Substitutions in a minibinder against a bacterial class II aldolase/adducin N-terminal domain-containing protein

Target sequence: MRPGAQAARTARGGALNARDDKQDGLRAEVSAYCARVGTDPLLVQGAGGNASWKNGDTMWVKASGTWLAEAQRTNIFVPVDLAHLRAAIAAGDMEVVPRALAGSALRPSIETLMHALMPQTVVMHLHAVEILAHLVRPDFAGPAPAPAPWCWVDYHKPGAALAGAIVARLREQPEAQIIFLQNHGVVIGGADVGEVETILTSLLACMRTEPVAPVAPTGAEASTMAKLTAISDEGIQQLALDPRLYKRLRKEWTLCPDHVVFLGAEAACYADAESFVAAQTMGDEARLAIIAGVGVYVAGDFGAARTAQLRCYYDILARQPSDAPLTTLTPPQLAELLDWDAERYRLAMAR

Starting binder sequence: SRRARERRDSLRRRIRSVMQEFAQQLAEVIKKYKGSSSLSNYTLEQLLAMIDSPDISDEDREYLKRLRKDAREEVRELIEELRDAQ

Predicted starting complex, target first:
């Protein structure tokens, strides 16, 4: 630490030093926890998930496109004007653009309002697979036991619509520290990181579902298929190789917003290798092929982000203990999410 | 299950037939530019690539594009039927 920085803090007096020490402590704790959860693919997929803390009239929130796992190696948090956000929310403006402070070049998360809505000092939003597995089922009974007060919010497009739905629910249940978002994820608020971690740990313990055991073989029949290459992840391969999972994915593909955004609204299923090769020959430029009994194949530019989402999809599907139909996003919800007008959507689905 | 397998086999044969007929239609037009003996070794993928060749007249190119569009739609529909017949 440079002498000038220490001198400046000392010269500002006791009240500013206490606020600076609290801020340094909150940043360190949130950053460390984000780095830990960000390395767990059952909790975080790529640049997914976000976290925040509040100190006075400032909220620090994860920047768009950054990775929670990197929270201790680089600055991933944006200071925003919390009073401004709270005033806009009180006025019913869910389209408010967060006001970044201190000249930050980073863009705050598109879910920034979600964090400002929660009264707690520390807020974490995760696409935690073991929780999500319940949030796609037709019935939700909540955690038993519940580690904190909780509420349920029906599916809404992420952003202003979802923020508005959360506001409405919190007016009815202001004590909620846990918000379960149908077909999306979980929001947890606490007084500090320790409380958030305790709540998440309790939820994972009581909501854990044992995944179905993999069937043999665990890998694709061939290493390549036309222009595509077999994905190396053995869990993802089970989507093609396990008839139980393959049967479900043909009907229950659109489980979560990120799955749809990264993987598309239609499962790229093929009955056999010959029919996939025929499609490719005739000009189908699919990035993903799920070939029944053969394997899962991807384009060279499929990338880590799509792979993480496909793995997340597998992990959720493998944790369904009954044959009851899962809840998927409806055609209107898909059209809204993909920013299509009704005519463009109709033409795309007709193909 | 014997009935289901027979339906899937029938759909597979129809896909092959559509693709083979389309390949023959492409070859018929392209032989004006390449000669018929050289076409015996071309795959359907190679014939498809020739549609965009600068050597092909604009009139023939538009005809070949229409043939391709129709074949693609038919094959896509049969692939969907085959998938749904599982």
């Amino acid at each position: 630490m440079r002498p000038g920085a220490q001198a400046a803090r000392t010269a500002r007096g006791g009240a500013l030093n206490a606020r600076d020490d609290k801020q340094d402590g909150l940043r360190a704790e949130v950053s460390a926890y984000c780095a830990r959860v960000g390395t767990d693919p059952l909790l975080v997929q790529g640049a997914g998930g976000n976290a925040s803390w509040k100190n006075g009239d400032t909220m620090w929130v994860k920047a768009s496109g950054t990775w929670l796992a990197e929270a201790q190696r680089t600055n991933i948090f944006v200071p925003v004007d919390l009073a401004h956000l709270r005033a806009a929310i009180a006025a019913g403006d869910m389209e408010v653009v967060p006001r970044a402070l201190a000249g930050s070049a980073l863009r705050p998360s598109i879910e920034t309002l979600m964090h400002a809505l929660m009264p707690q000092t520390v807020v974490m939003h995760l696409h935690a697979v073991e929780i999500l597995a319940h949030l796609v089922r037709p019935d939700f009974a909540g955690p038993a036991p519940a580690p904190a007060p909780w509420c349920w919010v029906d599916y809404h497009k992420p952003g202003a619509a979802l923020a508005g739905a959360i506001v409405a629910r919190l007016r009815e249940q202001p004590e909620a520290q846990i918000i379960f978002l149908q077909n999306h994820g979980v929001v947890i608020g606490g007084a500090d990181v320790g409380e958030v971690e305790t709540i998440l740990t309790s939820l994972l313990a009581c909501m854990r579902t044992e995944p179905v055991a993999p069937v043999a073989p665990t890998g694709a029949e061939a290493s390549t298929m036309a222009k595509l290459t077999a994905i190396s992840d053995e869990g993802i391969q089970q989507l093609a190789l396990d008839p139980r999972l393959y049967k479900r994915l043909r009907k229950e593909w659109t489980l979560c917003p990120d799955h749809v955004v990264f993987l598309g609204a239609e499962a790229a299923c093929y009955a056999d290798a010959e029919s996939f090769v025929a499609a490719q020959t005739m000009g189908d430029e699919a990035r993903l092929a799920i070939i029944a009994g053969v394997g899962v194949y991807v384009a060279g530019d499929f990338g880590a982000a799509r792979t993480a989402q496909l793995r997340c999809y597998y992990d959720i599907l493998a944790r369904q203990p009954s044959d009851a139909p899962l809840t998927t996003l409806t055609p209107p919800q898909l059209a809204e999410l993909l920013d299509w007008d009704a005519e463009r959507y109709r033409l795309a689905m007709a193909r | 299950s014997r009935r289901a397998r027979e339906r899937r086999d029938s759909l597979r044969r129809r896909i092959r037939s559509v693709m083979q007929e389309f390949a023959q239609q492409l070859a018929e037009v392209i032989k004006k530019y390449k000669g018929s003996s050289s076409l015996s070794n071309y795959t359907l993928e190679q014939l498809l690539a020739m549609i965009d060749s600068p050597d092909i007249s604009d009139e023939d190119r538009e005809y070949l594009k229409r043939l391709r569009k129709d074949a693609r739609e038919e094959v896509r529909e049969l692939i969907e039927e085959l998938r749904d017949a599982q």

All structures and binding effects described here came from model predictions, and none should be taken as an experimental finding.

With F to I at position 22 and R to T at position 72, the binder was predicted to fall far below the starting design, the initial baseline. F22 in helix 1 and R72 in helix 4 had both rested against target M282, and R72 had also hydrogen bonded to its backbone. The variant had no reliable pose. Threonine was probably too short to replace arginine, though both substitutions could have contributed.

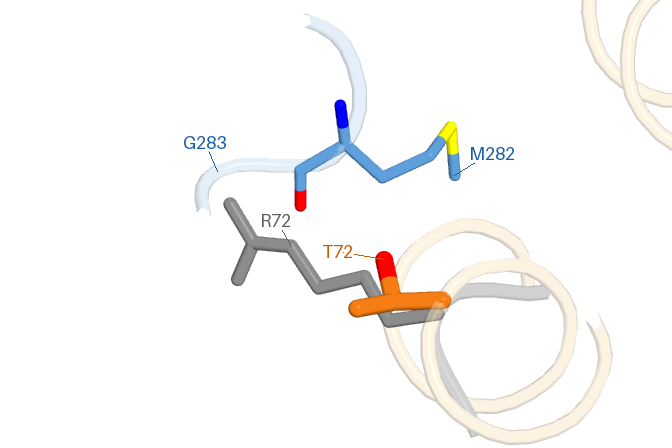
R to T at position 72, overlaid on the baseline pose near target M282 and G283, with the old side chain gray, the new one orange and target residues blue. Here and below, any dashes link polar atoms that lie close in one sampled model; the text goes by what most predictions agree on, which may be fewer bonds.

Changing E to D at position 45 and R to Q at position 76 weakened predicted binding. Position 45, in helix 3, only grazed target T281 with either side chain, and position 76, in helix 4, made no lasting contact. Binder R16 and V75 gained packing elsewhere, so the contacts did not explain the decline.

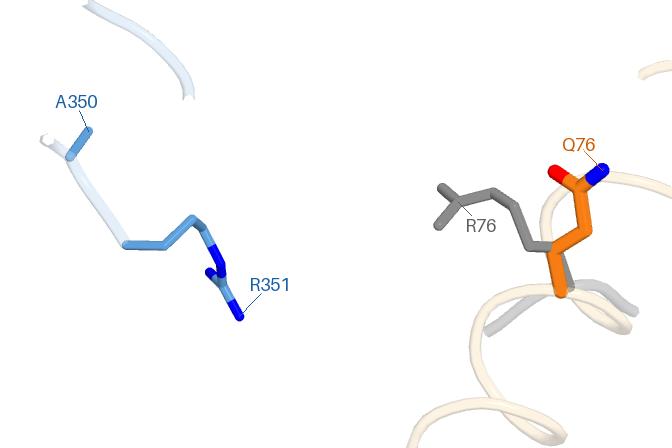
R to Q at position 76, with target A350 and R351.

The design with R to K at position 16 and E to I at position 45 was expected to bind worse. Lysine kept the salt bridge from helix 1 to target E274, and I45 remained at the fringe of target T281. Again the contacts offered no clear cause.

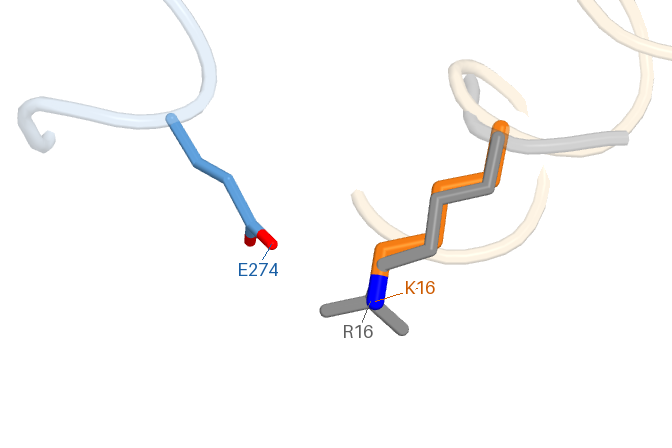
R to K at position 16, with target E274.

The variant carrying M to V at position 19 and A to G at position 71 bound far better in the model and became the baseline. V19, in helix 1, retained methionine's packing against target A278 and M282 but no longer reached T281. Position 71, in helix 4, still only brushed target M282. Meanwhile binder R68 gained a hydrogen bond to the target's T281 backbone and packed against M282, while binder L44, V75 and I79 gave up some packing. The smaller side chains may have let the helices settle differently, but neither could be credited alone.

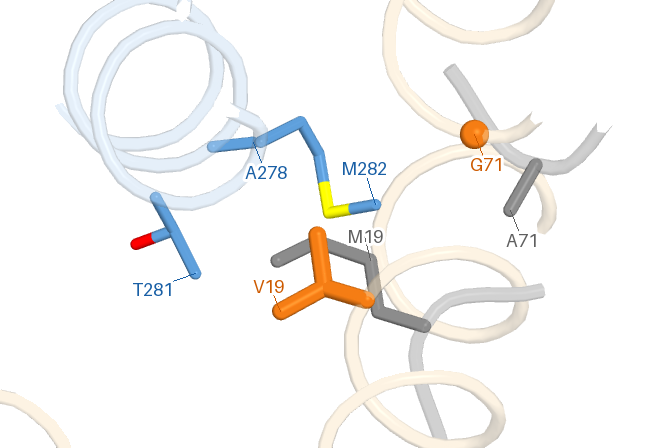
M to V at position 19 and A to G at position 71, with target A278, T281 and M282.

With R to I at position 12 and R to F at position 72 in place, the binder greatly underperformed the baseline in the prediction. R12, in helix 1, had formed a salt bridge with target D272. R72 had lain along target M282, G283 and D284 while holding its backbone hydrogen bond. Neither hydrophobic replacement could supply those polar interactions, which may explain why no dependable pose emerged.

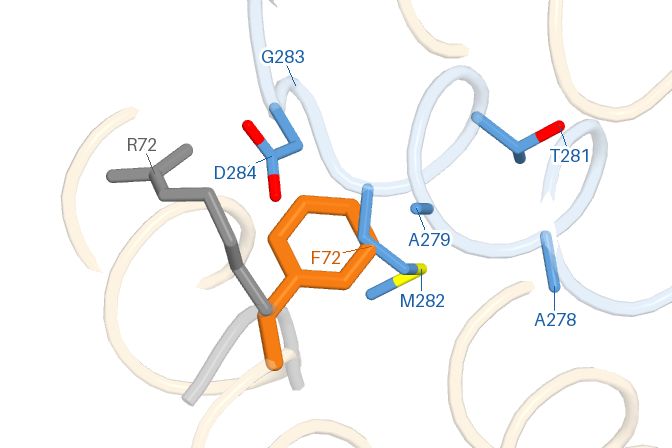
R to F at position 72, overlaid on the baseline pose near target M282, G283 and D284.

Substituting I to L at position 15 and R to W at position 72 sharply weakened computed binding, leaving no trustworthy pose. I15, in helix 1, had only skimmed target S275 and A278. That made position 72 the likelier cause, since a rigid ring could hardly mimic arginine's flexible reach to the target backbone.

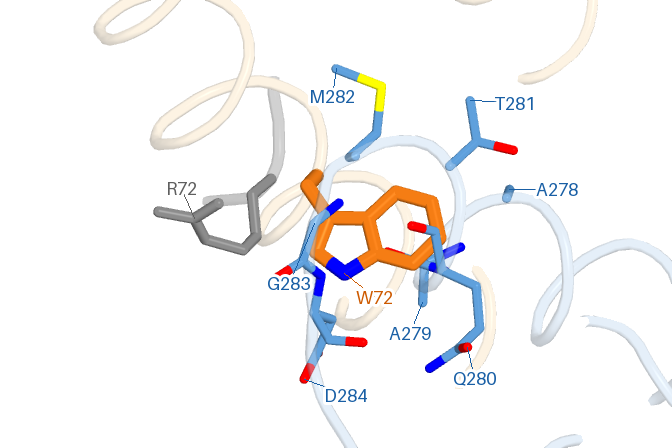
R to W at position 72, overlaid on the baseline pose beside target residues A278 through D284.

The design with L to R at position 67 and R to Y at position 83, both in helix 4, was expected to bind better, and it became the baseline. Position 67 stayed marginal to target M282. R83 had hydrogen bonded with target R250 and the backbone of A267 and C269. Y83 instead bonded to the target's Y246 backbone and packed among Y246, C269, Y270, A271 and A292. Binder Q86 gained a bond to the target's A271 backbone, although binder R76 lost a salt bridge to target D284. A hydroxyl-tipped ring seemed well suited to this largely nonpolar patch, though it was not tested alone.

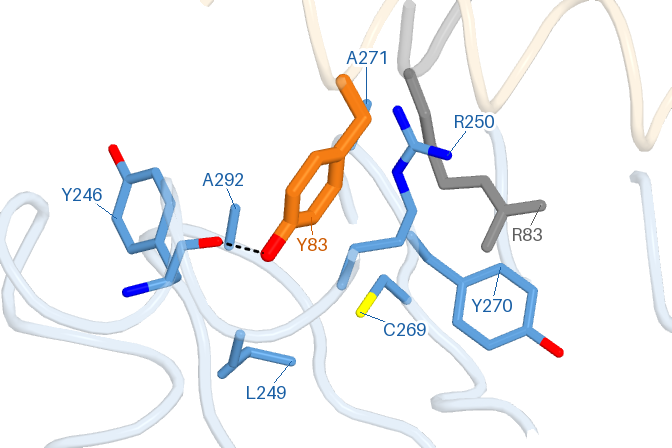
R to Y at position 83, with target Y246, R250, C269, Y270, A271 and A292.

The variant with E to H at position 80 and L to F at position 82 was predicted to bind far worse. In helix 4, E80 had lain against target R250, a contact histidine did not maintain. F82 still packed on target A271. Despite new contacts from helix 1, binder D84 lost its salt bridge to target R250, and binder Y83 lost its backbone bond and its packing on target A292. The substitutions appeared to unsettle their neighbors.

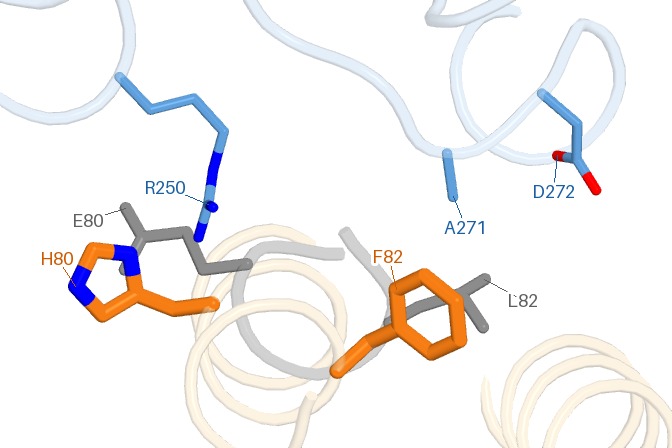
E to H at position 80 and L to F at position 82, with target R250, A271 and D272.

With L to M at position 48 and R to S at position 68, the binder fell far short of the modelled baseline and had no credible pose. L48, in helix 3, had packed on target T281. R68, in helix 4, had bonded to that residue's backbone and lain against target M282 and G283. Serine probably could not span the gap, although methionine may have shared the blame.

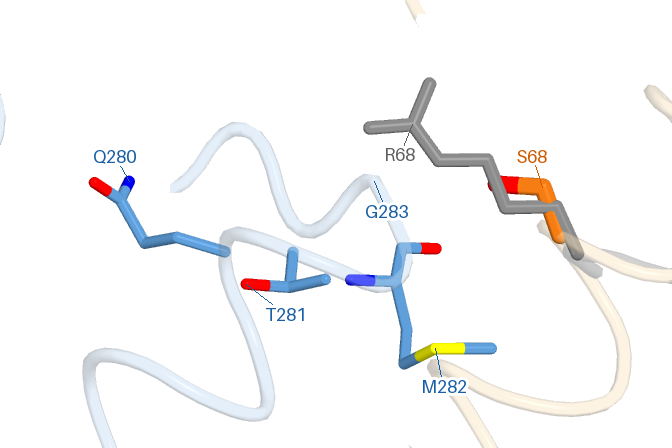
R to S at position 68, overlaid on the baseline pose near target T281, M282 and G283.

Changing I to F at position 79 and E to D at position 80 greatly weakened predicted binding. F79, in helix 4, kept isoleucine's contacts with target Y270 and S275. D80 even formed a salt bridge with target R250, and binder R76 regained one with target D284. However, binder Y83 lost its backbone bond and its packing on target C269 and Y270. The larger ring one turn away may have displaced it.

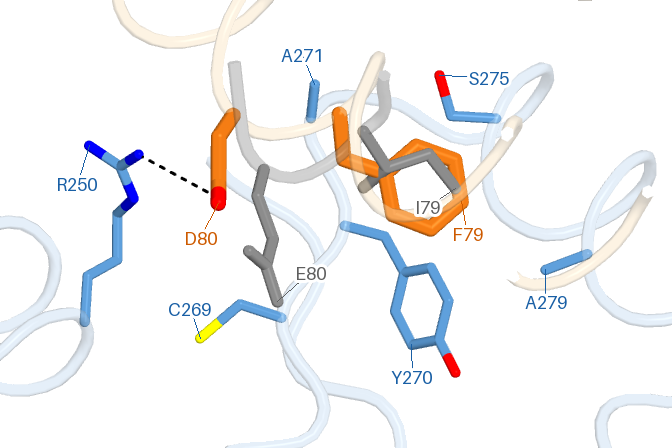
I to F at position 79 and E to D at position 80, with target R250, Y270 and S275.

The design with F to I at position 22 and Y to M at position 83 was expected to bind much worse. I22 still packed on target M282. M83 occupied much of the tyrosine's patch and touched target R250, but it lacked the bond to the target's Y246 backbone and no longer reached A292. New contacts from binder L44 and R76 apparently did not compensate.

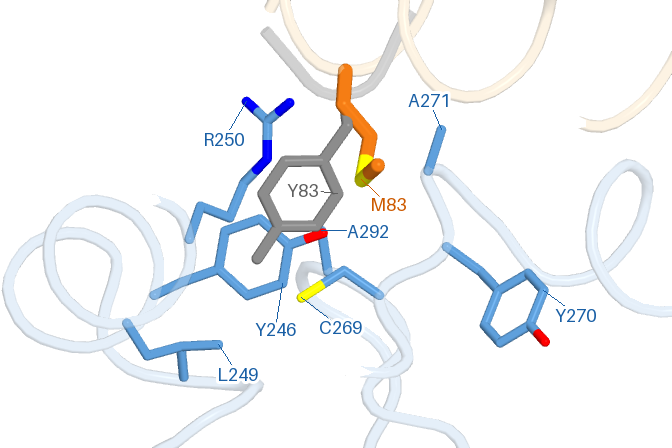
Y to M at position 83, with target Y246, R250, C269, Y270, A271 and A292.

The variant with E to V at position 80 and D to Q at position 84 bound far worse in the model. Both helix 4 acids had engaged target R250, and neither neutral replacement held a contact. Binder Y83 also slipped off target A292. Removing negative charge beside the target's arginine was a plausible cause.

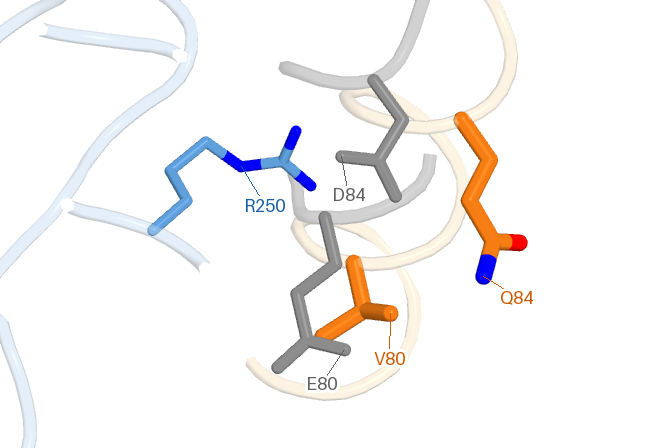
E to V at position 80 and D to Q at position 84, with target R250.

With I to V at position 15 and Q to Y at position 86, the binder was predicted to underperform the baseline. V15 remained peripheral, near target A278. At the binder's C-terminal tail, tyrosine exchanged glutamine's bond to the target's A271 backbone for a glancing touch, and binder Y83 lost target A292. This suggested that the tail's hydrogen bond was useful.

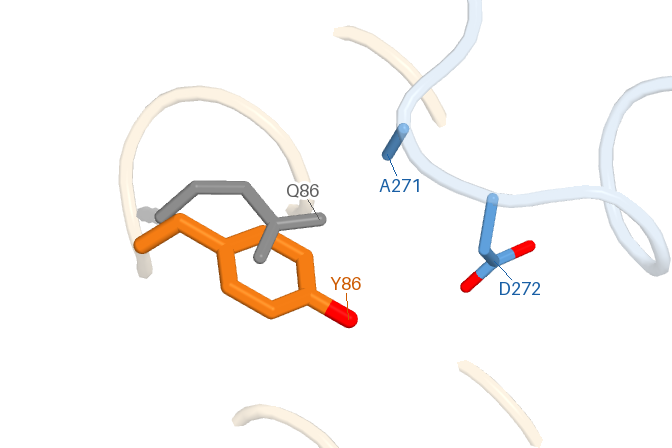
Q to Y at position 86, with target A271 and D272.

Substituting I to H at position 79 and D to W at position 84 severely weakened computed binding. H79 bonded to the backbone of target C269 and A271, but binder Y83 and Q86 lost their own backbone bonds. W84 gave up the salt bridge to target R250 and merely grazed K251. The new hydrogen bonds seemed a poor trade.

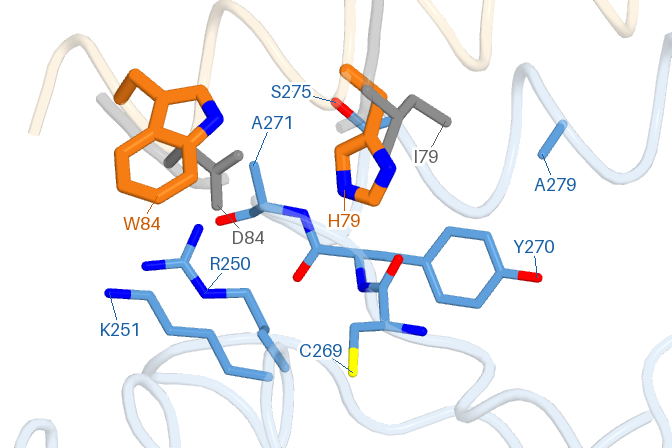
I to H at position 79 and D to W at position 84, with target R250, K251, C269, Y270 and A271.

The design with R to I at position 76 and D to E at position 84 was expected to bind far worse. Position 76 had no stable contact before or after. E84 kept the negative charge yet scarcely met target R250. The pose moved, and binder L48 left target T281. Side-chain length may therefore have mattered at position 84, although an indirect effect of I76 remained possible.

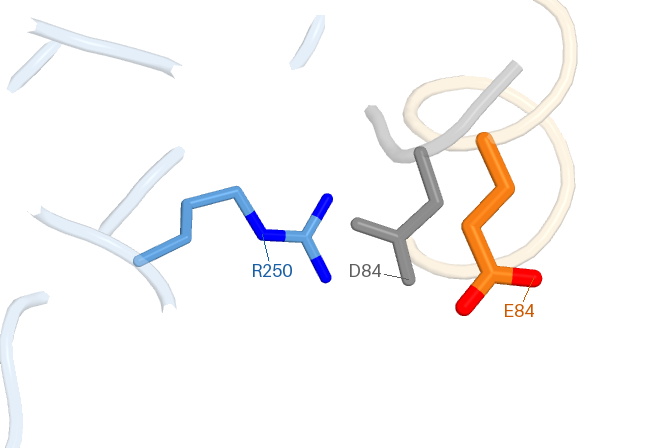
D to E at position 84, with target R250.

The variant with R to Y at position 12 and I to D at position 79 was predicted to bind far worse, with no settled pose. Tyrosine could not form the salt bridge to target D272, and aspartate put a charge where isoleucine had packed against target Y270 and S275. Either could have been costly.

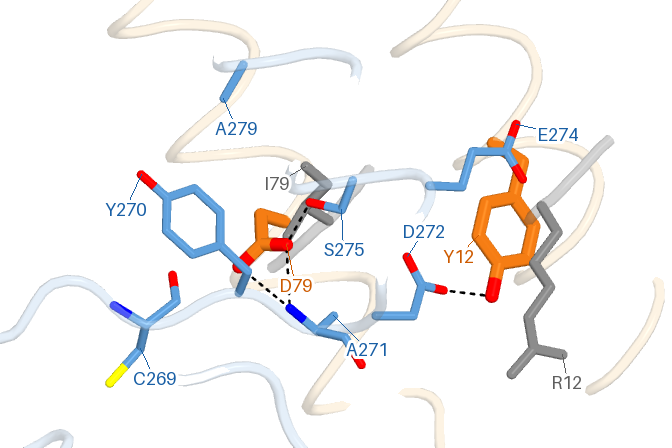
R to Y at position 12 and I to D at position 79, with target Y270, D272 and S275.

With F to W at position 22 and R to Y at position 72, the binder fell far below the baseline in the prediction. Both original residues had contacted target M282, and two bulky replacements may have crowded it. As with every other replacement of R72, no reliable pose was found, though each had come with a second substitution.

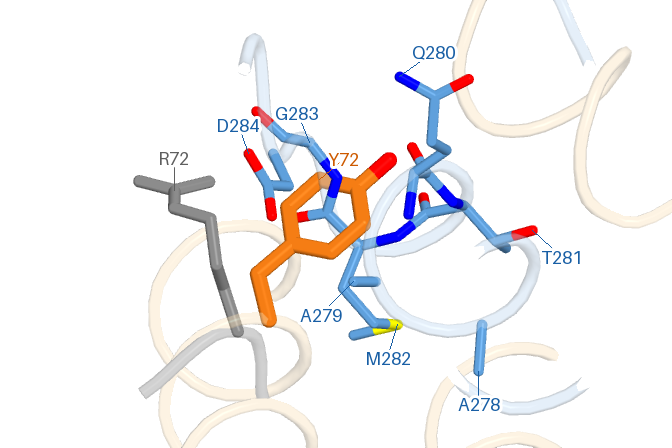
R to Y at position 72, overlaid on the baseline pose beside target residues A278 through D284.

The best design combined M to V at position 19, L to R at position 67, A to G at position 71 and R to Y at position 83. It had a confidently modelled interface and was predicted to bind far better than the start.

Final binder sequence: SRRARERRDSLRRRIRSVVQEFAQQLAEVIKKYKGSSSLSNYTLEQLLAMIDSPDISDEDREYLKRRRKDGREEVRELIEELYDAQ

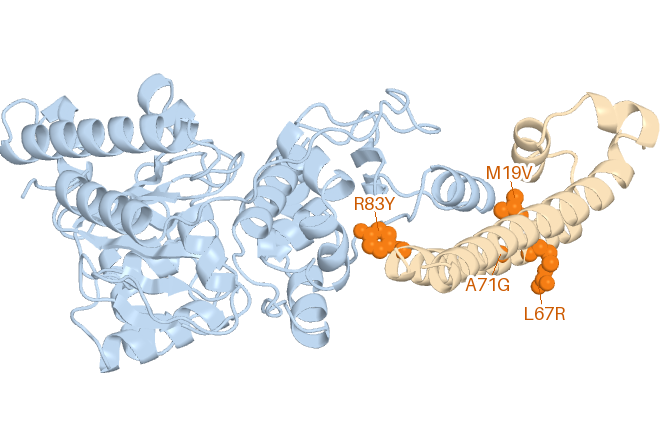
The final complex, with the target pale blue, the binder pale orange and side chains that differ from the start as orange spheres.

Around target A278, T281 and M282, the predictions favored hydrophobic packing from binder V19, F22 and L48, with the compact V19 arriving alongside G71. They also favored long arginines at binder positions 68 and 72 to reach the target backbone, and arginines at 12 and 16 opposite target D272 and E274.

Toward the binder's C terminus, they favored I79 against target Y270, L82 against A271, and a tyrosine at 83 that both packed and bonded to the target's Y246 backbone. Binder E80 and D84 suited target R250, and binder Q86 suited the target's A271 backbone. The predictions argued against shortening R68 or R72, placing rings at 72 or 79, putting a charge at 79, altering the acids facing target R250, or gaining new contacts at the expense of binder Y83. Because substitutions came in pairs, these preferences remained inferences about individual positions.